The target is a virion structural protein from a bacterium, possibly a single domain of it: MVVRTEILSRPKGGLYNQFDEVEDVATTSAFVTALDIDLRAVRESVVIIHNVTAGDLDYQILANARDFSNIVAPTGTNDDDKGWVSLQSASIASGAIPAIETLSNPYTRMVIQIKHTTATTDVSIWHRGES

The starting antibody Fv, numbered sequentially along each chain: VH: QVQLVQSGAEVKKPGSSVKVSCKASGYTINNYALHWVRQAPGQGLEWIGYILPYYGKTEYNQKFKDKATITADESTNTAYMELSSLRSEDTAVYYCARLNTDENYWGQGTLVTVSS VL: DIQMTQSPSTLSASVGDRVTITCSASSSDSYLHWYQQKPGKAPKLLIYTDDELQSGVPARFSGSGSGTEFTLTISSLQPDDFATYYCHQGYGDYYTFGQGTKVEVK

Backbone model:
Amino acid sequence: MVVRTEILSRPKGGLYNQFDEVEDVATTSAFVTALDIDLRAVRESVVIIHNVTAGDLDYQILANARDFSNIVAPTGTNDDDKGWVSLQSASIASGAIPAIETLSNPYTRMVIQIKHTTATTDVSIWHRGES
Amino acid sequence: QVQLVQSGAEVKKPGSSVKVSCKASGYTINNYALHWVRQAPGQGLEWIGYILPYYGKTEYNQKFKDKATITADESTNTAYMELSSLRSEDTAVYYCARLNTDENYWGQGTLVTVSS
Amino acid sequence: DIQMTQSPSTLSASVGDRVTITCSASSSDSYLHWYQQKPGKAPKLLIYTDDELQSGVPARFSGSGSGTEFTLTISSLQPDDFATYYCHQGYGDYYTFGQGTKVEVK
Repeated sequence: MVVRTEILSRPKGGLYNQFDEVEDVATTSAFVTALDIDLRAVRESVVIIHNVTAGDLDYQILANARDFSNIVAPTGTNDDDKGWVSLQSASIASGAIPAIETLSNPYTRMVIQIKHTTATTDVSIWHRGES
Repeated sequence: QVQLVQSGAEVKKPGSSVKVSCKASGYTINNYALHWVRQAPGQGLEWIGYILPYYGKTEYNQKFKDKATITADESTNTAYMELSSLRSEDTAVYYCARLNTDENYWGQGTLVTVSS
Repeated sequence: DIQMTQSPSTLSASVGDRVTITCSASSSDSYLHWYQQKPGKAPKLLIYTDDELQSGVPARFSGSGSGTEFTLTISSLQPDDFATYYCHQGYGDYYTFGQGTKVEVK
């Protein structure tokens, strides 16, 4: 006879929070990945993008739903064949209030890409994900 | 439609200060960088500095760092540039400008004349 | 520091001439812009991001170049084109203008 003594457990752990952040990343004239996010434990996200320079910038958010181990990073060429889809694409003028993107995530991976359109810029990007 | 309207011409004595205003209409000044540029008589354009009003951030050309002070007032949608310790070589037309990718807006310019 | 050298300083030309103005800048991944200024007026954007023609600017204006060397071309000079032209670039928190090229009647 084996007696398993467990206090009837409440679920272990609290709300899962994931943070992915970059500070003062310099842009180039082409889209490059500034933040690459593992979404396997994340159902909901907020992304905040700051342009704190006098130059204008563009950003895009790409997501992928393939098994995480099968995802190949975006290269700018044939990324749709690699499973990347655009969730958001927009511009941030110099000195504008931060861009705020709220996302529901059935995806496994997300990248945030940036480029400048007038002068070189510095960008800070904050992601908070929760389960 | 976006417009930047500057204050009128000023005649000042050496050693005094002047404050030039730049009132925006057609957009909220708090949402964009605003540059100041000067042009001495018969000379080229010189960049003075910019302000990001939302962030409270200013950057200056080092030549003007101790000469110019750039501010903004969101409640009046107006930017200001104050020039201190005026000298005769500060005689110039001063412009404010919003310089975005394909959207550029310039004030009409403000002549500041410094003479005894 | 971005340093820009614009040439020539003054250019005499006739209506119908092809005009070429050059601007040398530090090697960077920043864009170069071209402005026109007439006496007593604020500068006007002609070309943005190296080679893009601003809306409302005549097609005789063009920009070209990459890296450190850039060119503004007026394919057939018109009477309205006698003005001073400036190149302009920003890098990080620092902005600068070329010294200008005055295009005047021959």

All structures and binding outcomes here were predicted by computer, and none was measured.

## Step 1: heavy-chain 31, light-chain 95

Heavy-chain Asn31Thr was paired with light-chain Tyr95Gly. Asn31, in CDR-H1, shared a backbone hydrogen bond with target Ala96. Tyr95, in CDR-L3, lay against target Ala54 and Ala119 and hydrogen-bonded to the backbone of Ala54 and Gly55.

Predicted affinity fell, and the starting design remained the template. Thr31 kept the backbone bond, but Gly95 made no lasting contact. Heavy-chain Ala33 also left target Ala54, and heavy-chain Tyr55 lost its bond to target Ala96. Removing the ring was the likelier cause.

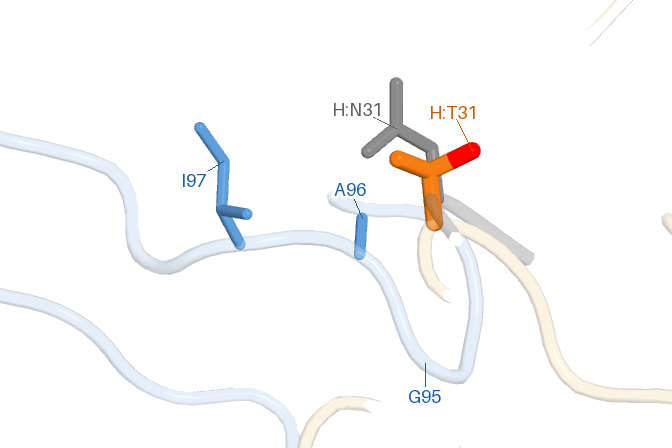
Heavy-chain Asn31Thr near target Gly95, Ala96 and Ile97, with the old side chain gray, the new one orange and target residues blue. Dashes in these pictures mark polar contacts in a single prediction; the discussion ignores those that don't recur across predictions.

## Step 2: heavy-chain 100, light-chain 95

Heavy-chain Asn100Gln accompanied light-chain Tyr95Trp. Asn100, in CDR-H3, hydrogen-bonded to target Asp56 and Ser94, while Tyr95 covered target Ala54 and Ala119.

Predicted affinity held about level, and the template stayed. Gln100 kept only the Ser94 bond. Trp95 formed no hydrogen bonds but rested on target Ala54, Gly55 and Ala119, suggesting that aromatic bulk could do much of tyrosine's job.

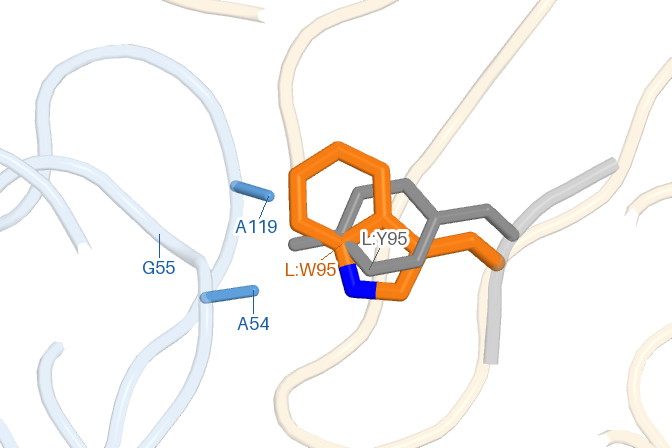
Light-chain Tyr95Trp beside target Ala54, Gly55 and Ala119.

## Step 3: heavy-chain 33, light-chain 31

The substitutions were heavy-chain Ala33Gln and light-chain Tyr31Leu. Ala33 nestled against target Ala54 and Ser94, with a backbone bond to the latter. Tyr31, in CDR-L1, spanned target Ser29, His116, Thr117 and Thr118.

The variant was predicted to bind far worse and was dropped. It could not be placed reliably on the target. Glutamine may have crowded a space suited to a methyl group, or leucine may have covered too little of the ring's footprint.

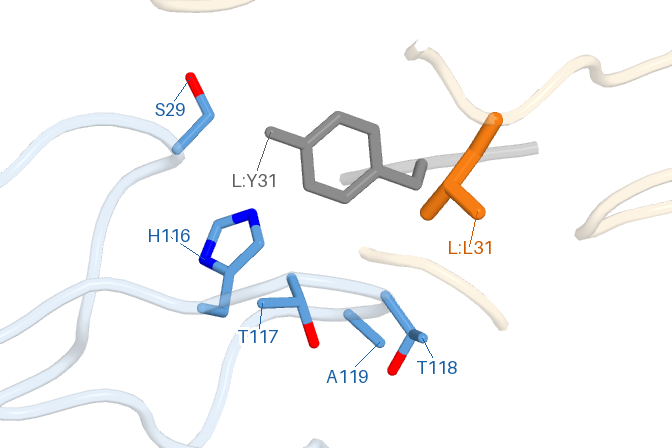
Light-chain Tyr31Leu with target Ser29, His116, Thr117, Thr118 and Ala119.

## Step 4: heavy-chain 50 and 100

Heavy-chain Tyr50Ala/Asn100Tyr changed the CDR-H2 ring resting on target Ala54 and the amide bonded to target Asp56 and Ser94.

Predicted affinity fell steeply, leaving the template unchanged. No trustworthy binding geometry emerged. Uncovering Ala54 and forcing a ring into a compact polar site were both plausible causes.

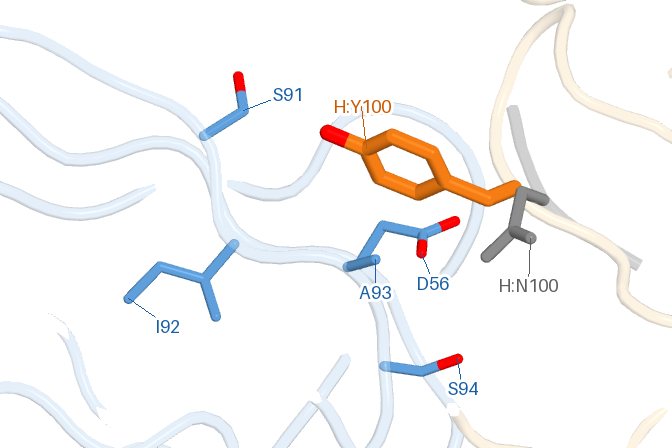
Heavy-chain Asn100Tyr near target Asp56, Ser91, Ile92, Ala93 and Ser94.

## Step 5: heavy-chain 33, light-chain 29

Heavy-chain Ala33Tyr came with light-chain Asp29Thr. Ala33 sat close to target Ala54 and Ser94. Asp29 touched target Thr28, hydrogen-bonded to Ser29 and reached His116 through its own backbone.

This pair was predicted to bind much worse and was discarded. As with glutamine at heavy-chain 33, the complex was uncertain, consistent with little room there, although losing the carboxylate could also have mattered.

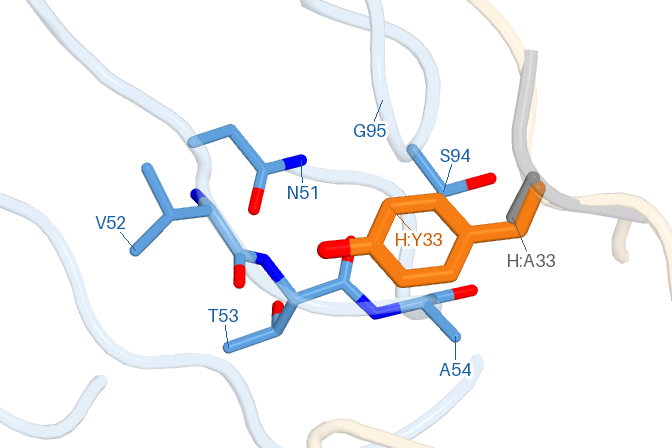
Heavy-chain Ala33Tyr, laid onto the template's pose, among target Asn51, Val52, Thr53, Ala54, Ser94 and Gly95.

## Step 6: heavy-chain 100, light-chain 30

Heavy-chain Asn100Gln was combined with light-chain Ser30Gly. Asn100 bridged target Asp56 and Ser94, while Ser30 only grazed target His116 and Thr118 through Thr120.

The template was retained because predicted affinity fell. Gln100 touched Asp56 without hydrogen bonding, and Gly30 had no stable contact. Since Gln100 brought no net change in step 2, glycine may have loosened CDR-L1, or Trp95 may earlier have masked a cost of glutamine.

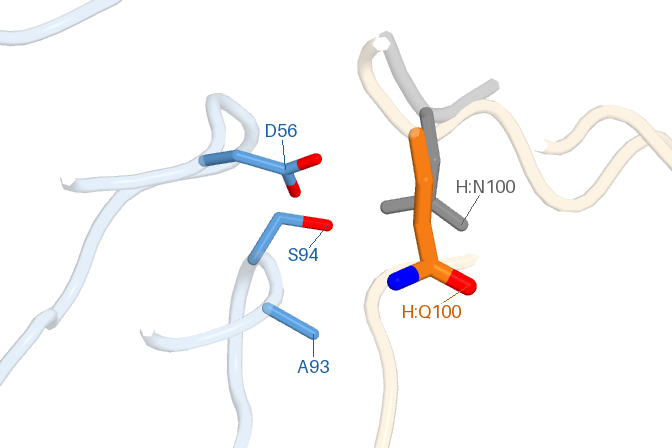
Heavy-chain Asn100Gln beside target Asp56, Ala93 and Ser94.

## Step 7: heavy-chain 52, light-chain 90

This step made heavy-chain Leu52Ile and light-chain Gly90Tyr. Leu52, in CDR-H2, lay across target Val52, Thr53, Ala54 and Gly95. Gly90, in CDR-L3, skimmed target Ala119 and Thr120.

A large fall in predicted affinity ruled the pair out. With no dependable structure the cause stayed open, but a ring replacing glycine seemed more disruptive than an exchange of isomers.

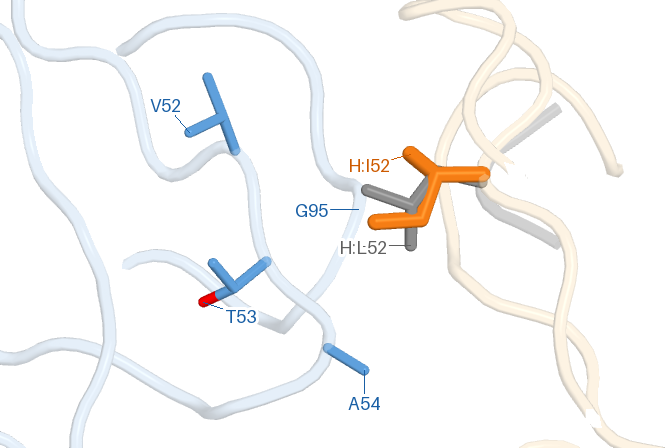
Heavy-chain Leu52Ile against target Val52, Thr53, Ala54 and Gly95.

## Step 8: heavy-chain 50, light-chain 54

Heavy-chain Tyr50Trp was joined by light-chain Gln54Ala. Tyr50 contacted only target Ala54, and Gln54, in CDR-L2, had no persistent contact.

Predicted affinity rose, and both substitutions entered the template. Trp50 covered target Thr53 as well as Ala54, while light-chain Ala54 stayed off the interface. The broader indole, burying more of these small residues, was the likelier source of the gain, though it was not tested alone.

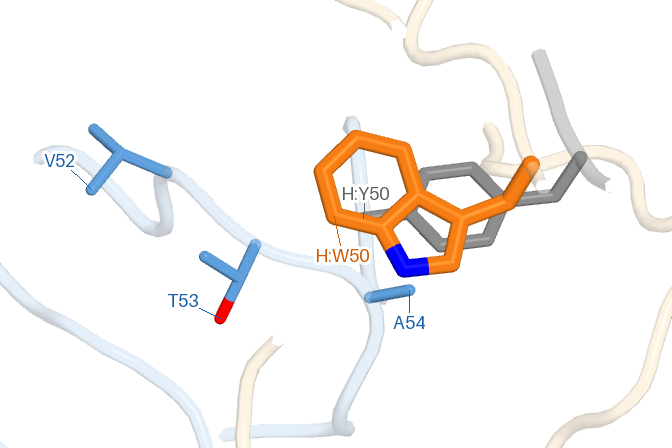
Heavy-chain Tyr50Trp beside target Val52, Thr53 and Ala54.

## Step 9: heavy-chain 31, light-chain 90

Heavy-chain Asn31Ser was paired with light-chain Gly90Leu. Asn31 had its backbone bond to target Ala96, and Gly90 lightly touched target Ala119 and Thr120.

The design was predicted to bind far worse and was set aside. Ser31 lost the bond. Leu90 pressed against target Ala54 and Ala119, and CDR-L1 gained contacts, but heavy-chain Ala33 and Leu52 left target Ala54, and heavy-chain Asn100 lost its packing with target Asp56. Bulk at light-chain 90 may have wedged the heavy chain away, which would also fit step 7.

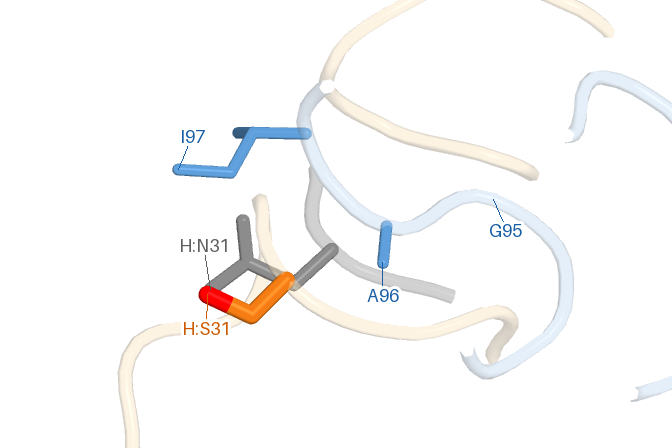
Heavy-chain Asn31Ser near target Gly95, Ala96 and Ile97.

## Step 10: light-chain 31 and 91

Light-chain Tyr31Gln/Tyr91Gln replaced two rings. Tyr31 covered target Ser29 and His116 through Thr118, while Tyr91 brushed target Ala119 and Thr120.

Predicted affinity declined, so neither was kept. Gln31 held Ser29 and Thr117 but gave up His116 and Thr118, and Gln91 remained marginal. New contacts to target Thr117 from heavy-chain Thr101 and light-chain Thr49 apparently could not replace a flat ring's coverage.

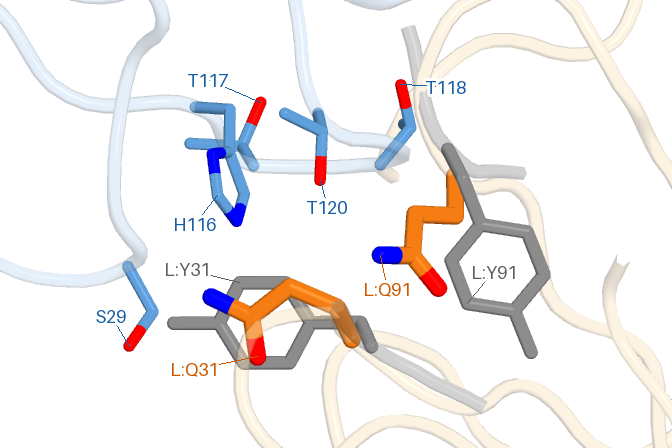
Light-chain Tyr31Gln/Tyr91Gln with target Ser29, His116, Thr117, Thr118 and Thr120.

## Step 11: heavy-chain 32 and 52

Heavy-chain Tyr32His/Leu52Thr altered the ring against target Ala93 and the leucine across target Val52 through Ala54 and Gly95.

This variant was predicted to bind better and became the template. His32 made only glancing contact. Thr52 still touched target Thr53 and Gly95 and added a hydrogen bond to the backbone of target Val52, where heavy-chain Lys57 traded its own bond for packing. Heavy-chain Tyr55 now reached target His50 and Asn51. A small hydroxyl side chain probably suited the exposed backbone and let CDR-H2 settle closer, though His32 may have contributed.

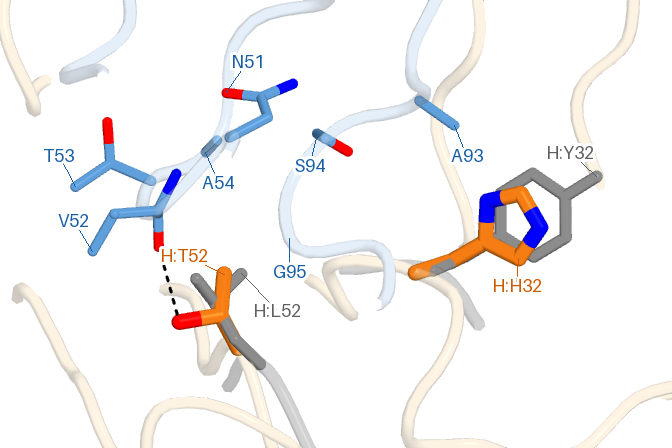
Heavy-chain Tyr32His/Leu52Thr with target Asn51, Val52, Thr53, Ala54, Ala93, Ser94 and Gly95.

## Step 12: heavy-chain 52 and 99

Heavy-chain Thr52Tyr/Leu99Ala changed the threonine bonded to target Val52 and a CDR-H3 leucine that just reached target Ser94.

Predicted affinity dropped sharply, and the template stood. The binding arrangement was unresolved. Tyrosine may have been too large for position 52, or Leu99 may have supported its loop's shape.

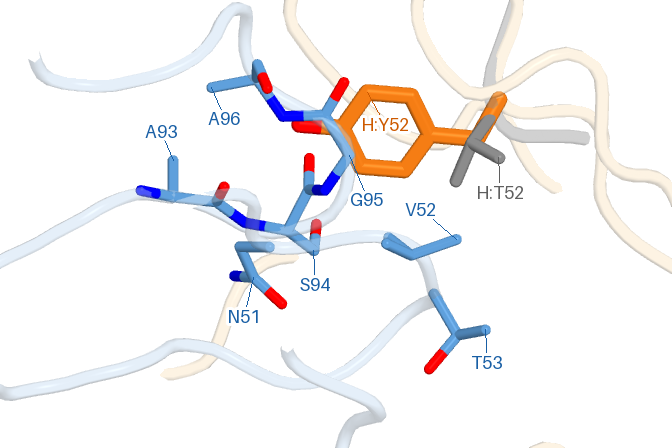
Heavy-chain Thr52Tyr, laid onto the template's pose, among target Asn51, Val52, Thr53, Ala93, Ser94, Gly95 and Ala96.

## Step 13: light-chain 49 and 92

Light-chain Thr49Ser/Gly92Asp changed two residues in faint contact with the target, CDR-L2 Thr49 with Thr117 and CDR-L3 Gly92 with Thr120.

Both were carried forward after predicted affinity rose. Ser49 hydrogen-bonded to the Thr117 backbone, and the backbone of Asp92 bonded to Thr120. Light-chain Asp93 gained packing and a hydrogen bond with target Thr53, while heavy-chain Thr101 lost its backbone bond to target Asp56. Shedding a methyl may have freed the hydroxyl to reach its partner, and replacing glycine may have steadied CDR-L3.

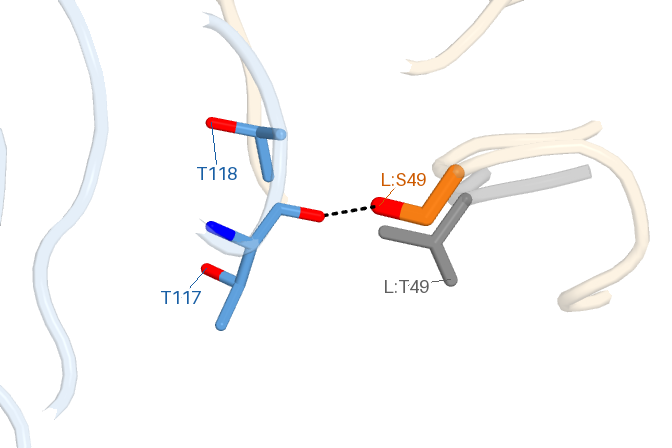
Light-chain Thr49Ser beside target Thr117 and Thr118.

## Step 14: light-chain 49 and 92

Light-chain Ser49Asp/Asp92Asn changed the serine bonded to target Thr117 and the aspartate whose backbone held target Thr120.

The pair was predicted to bind far worse and was not adopted. Asn92 kept its bond and heavy-chain Thr101 regained its backbone bond to target Asp56, but Asp49 only skimmed target Thr117 and Thr118. A carboxylate cannot donate a hydrogen bond as serine can, and is costly to bury, so position 49 was the stronger suspect.

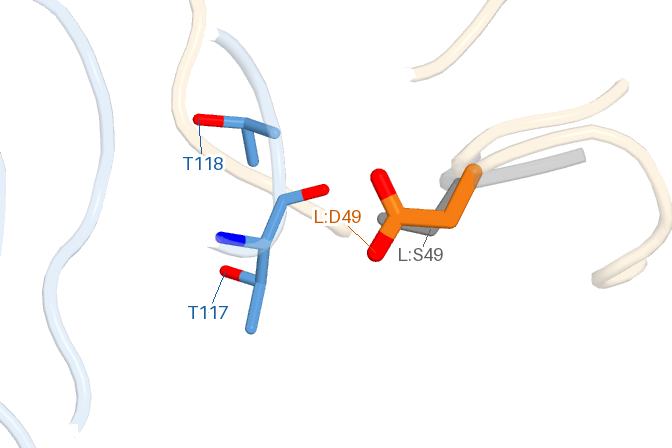
Light-chain Ser49Asp beside target Thr117 and Thr118.

## Step 15: heavy-chain 52 and 54

Heavy-chain Thr52Asp/Tyr54Arg replaced the hydroxyl bonded to target Val52 and the ring lying on target Ile97 and Pro98.

Predicted affinity fell heavily, and the template was kept. No credible complex was obtained. Either charge could have been responsible, with aspartate facing backbone and arginine facing a nonpolar patch.

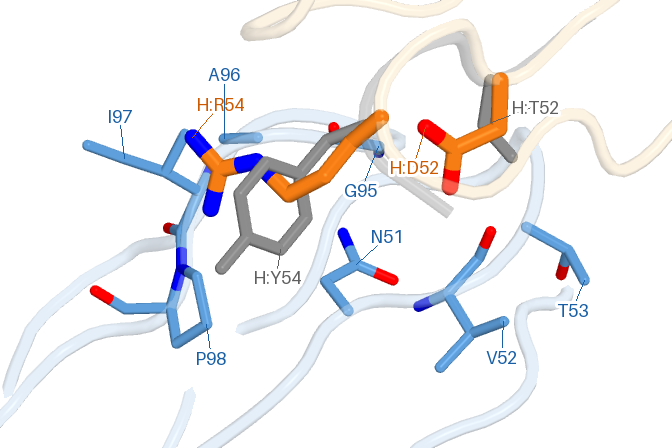
Heavy-chain Thr52Asp/Tyr54Arg, laid onto the template's pose, with target Asn51, Val52, Thr53, Gly95, Ala96, Ile97 and Pro98.

## Step 16: heavy-chain 55, light-chain 30

Heavy-chain Tyr55Asn came with light-chain Ser30Val. Tyr55 stretched over target His50 through Val52 and Gly95 and hydrogen-bonded to the Ala96 backbone. Ser30 grazed target His116 and Thr118 through Thr120.

Predicted to bind much worse, the variant was dropped. Its position on the target was uncertain. Asparagine probably could not span tyrosine's footprint, although step 6 suggested that light-chain 30 might also be sensitive.

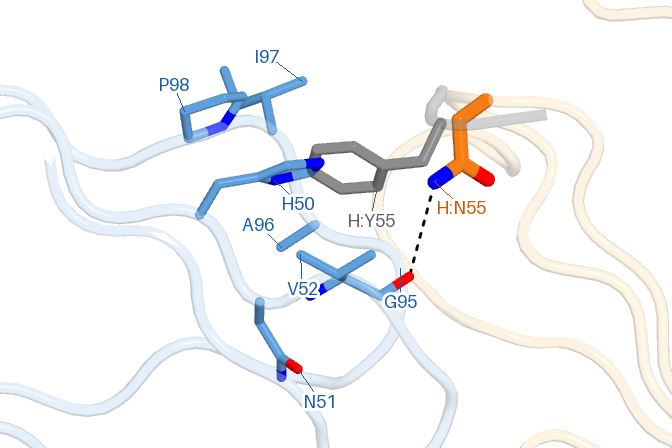
Heavy-chain Tyr55Asn with target His50, Asn51, Val52, Gly95, Ala96, Ile97 and Pro98.

## Step 17: heavy-chain 31, light-chain 49

Heavy-chain Asn31Thr accompanied light-chain Ser49Asn. Asn31 by now only brushed target Ser94 through Ile97, and Ser49 bonded to the backbone of target Thr117.

Predicted affinity fell, and the template remained. Thr31 stayed peripheral, while Asn49 leaned on target Thr118 without the Thr117 bond. Like threonine and aspartate, asparagine seemed to fit less well than serine, though a cost from Thr31 could not be excluded.

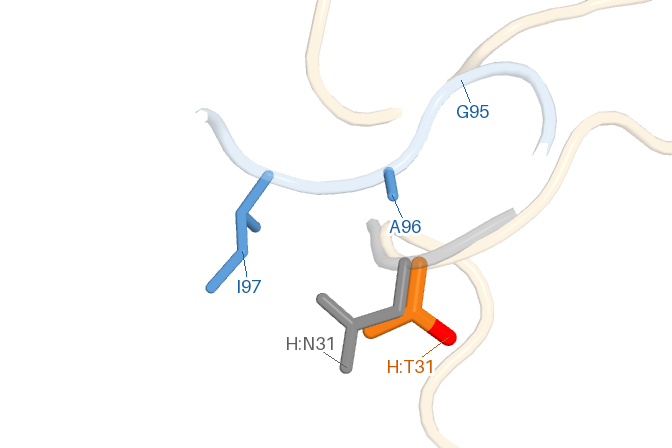
Heavy-chain Asn31Thr near target Gly95, Ala96 and Ile97.

## What the predictions favor

The best design came from step 13, carrying heavy-chain Tyr32His/Tyr50Trp/Leu52Thr and light-chain Thr49Ser/Gln54Ala/Gly92Asp. It had a confidently modelled interface and was predicted to bind far better than the start.

Its sequence was: VH: QVQLVQSGAEVKKPGSSVKVSCKASGYTINNHALHWVRQAPGQGLEWIGWITPYYGKTEYNQKFKDKATITADESTNTAYMELSSLRSEDTAVYYCARLNTDENYWGQGTLVTVSS VL: DIQMTQSPSTLSASVGDRVTITCSASSSDSYLHWYQQKPGKAPKLLIYSDDELASGVPARFSGSGSGTEFTLTISSLQPDDFATYYCHQGYDDYYTFGQGTKVEVK

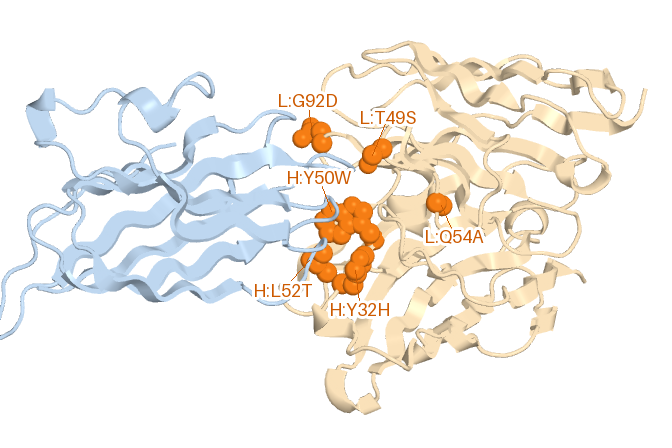
The final complex, with the target pale blue, the binder pale orange and side chains differing from the start as orange spheres.

The site consisted largely of loops with small side chains and accessible backbone. Because substitutions came in pairs, each preference is an inference.

The predictions favored aromatic rings to cover these loops: heavy-chain Trp50 on target Thr53 and Ala54, heavy-chain Tyr54 on target Ile97 and Pro98, and heavy-chain Tyr55 across target His50 through Val52 and Gly95. Light-chain Tyr31 did likewise over target Ser29 and His116 through Thr118, as did light-chain Tyr95, or possibly tryptophan, over target Ala54 and Ala119.

Between the rings, they favored compact hydrogen-bonding side chains, above all heavy-chain Thr52 and light-chain Ser49 at the backbone of target Val52 and Thr117. In the final model, heavy-chain His32 and Asn100 bonded to target Ser94 and Ala54, respectively. Light-chain Asp29, His33, Asp92 and Asp93 bonded to target Ser29, Thr118, Thr120 and Thr53, in that order, although Asp93 sat near the like charge of target Asp122.

The predictions argued against enlarging heavy-chain Ala33 or light-chain Gly90, placing rings at heavy-chain 52 or 100, putting aspartate at heavy-chain 52 or light-chain 49, and trading the covering rings for small, flexible or charged side chains.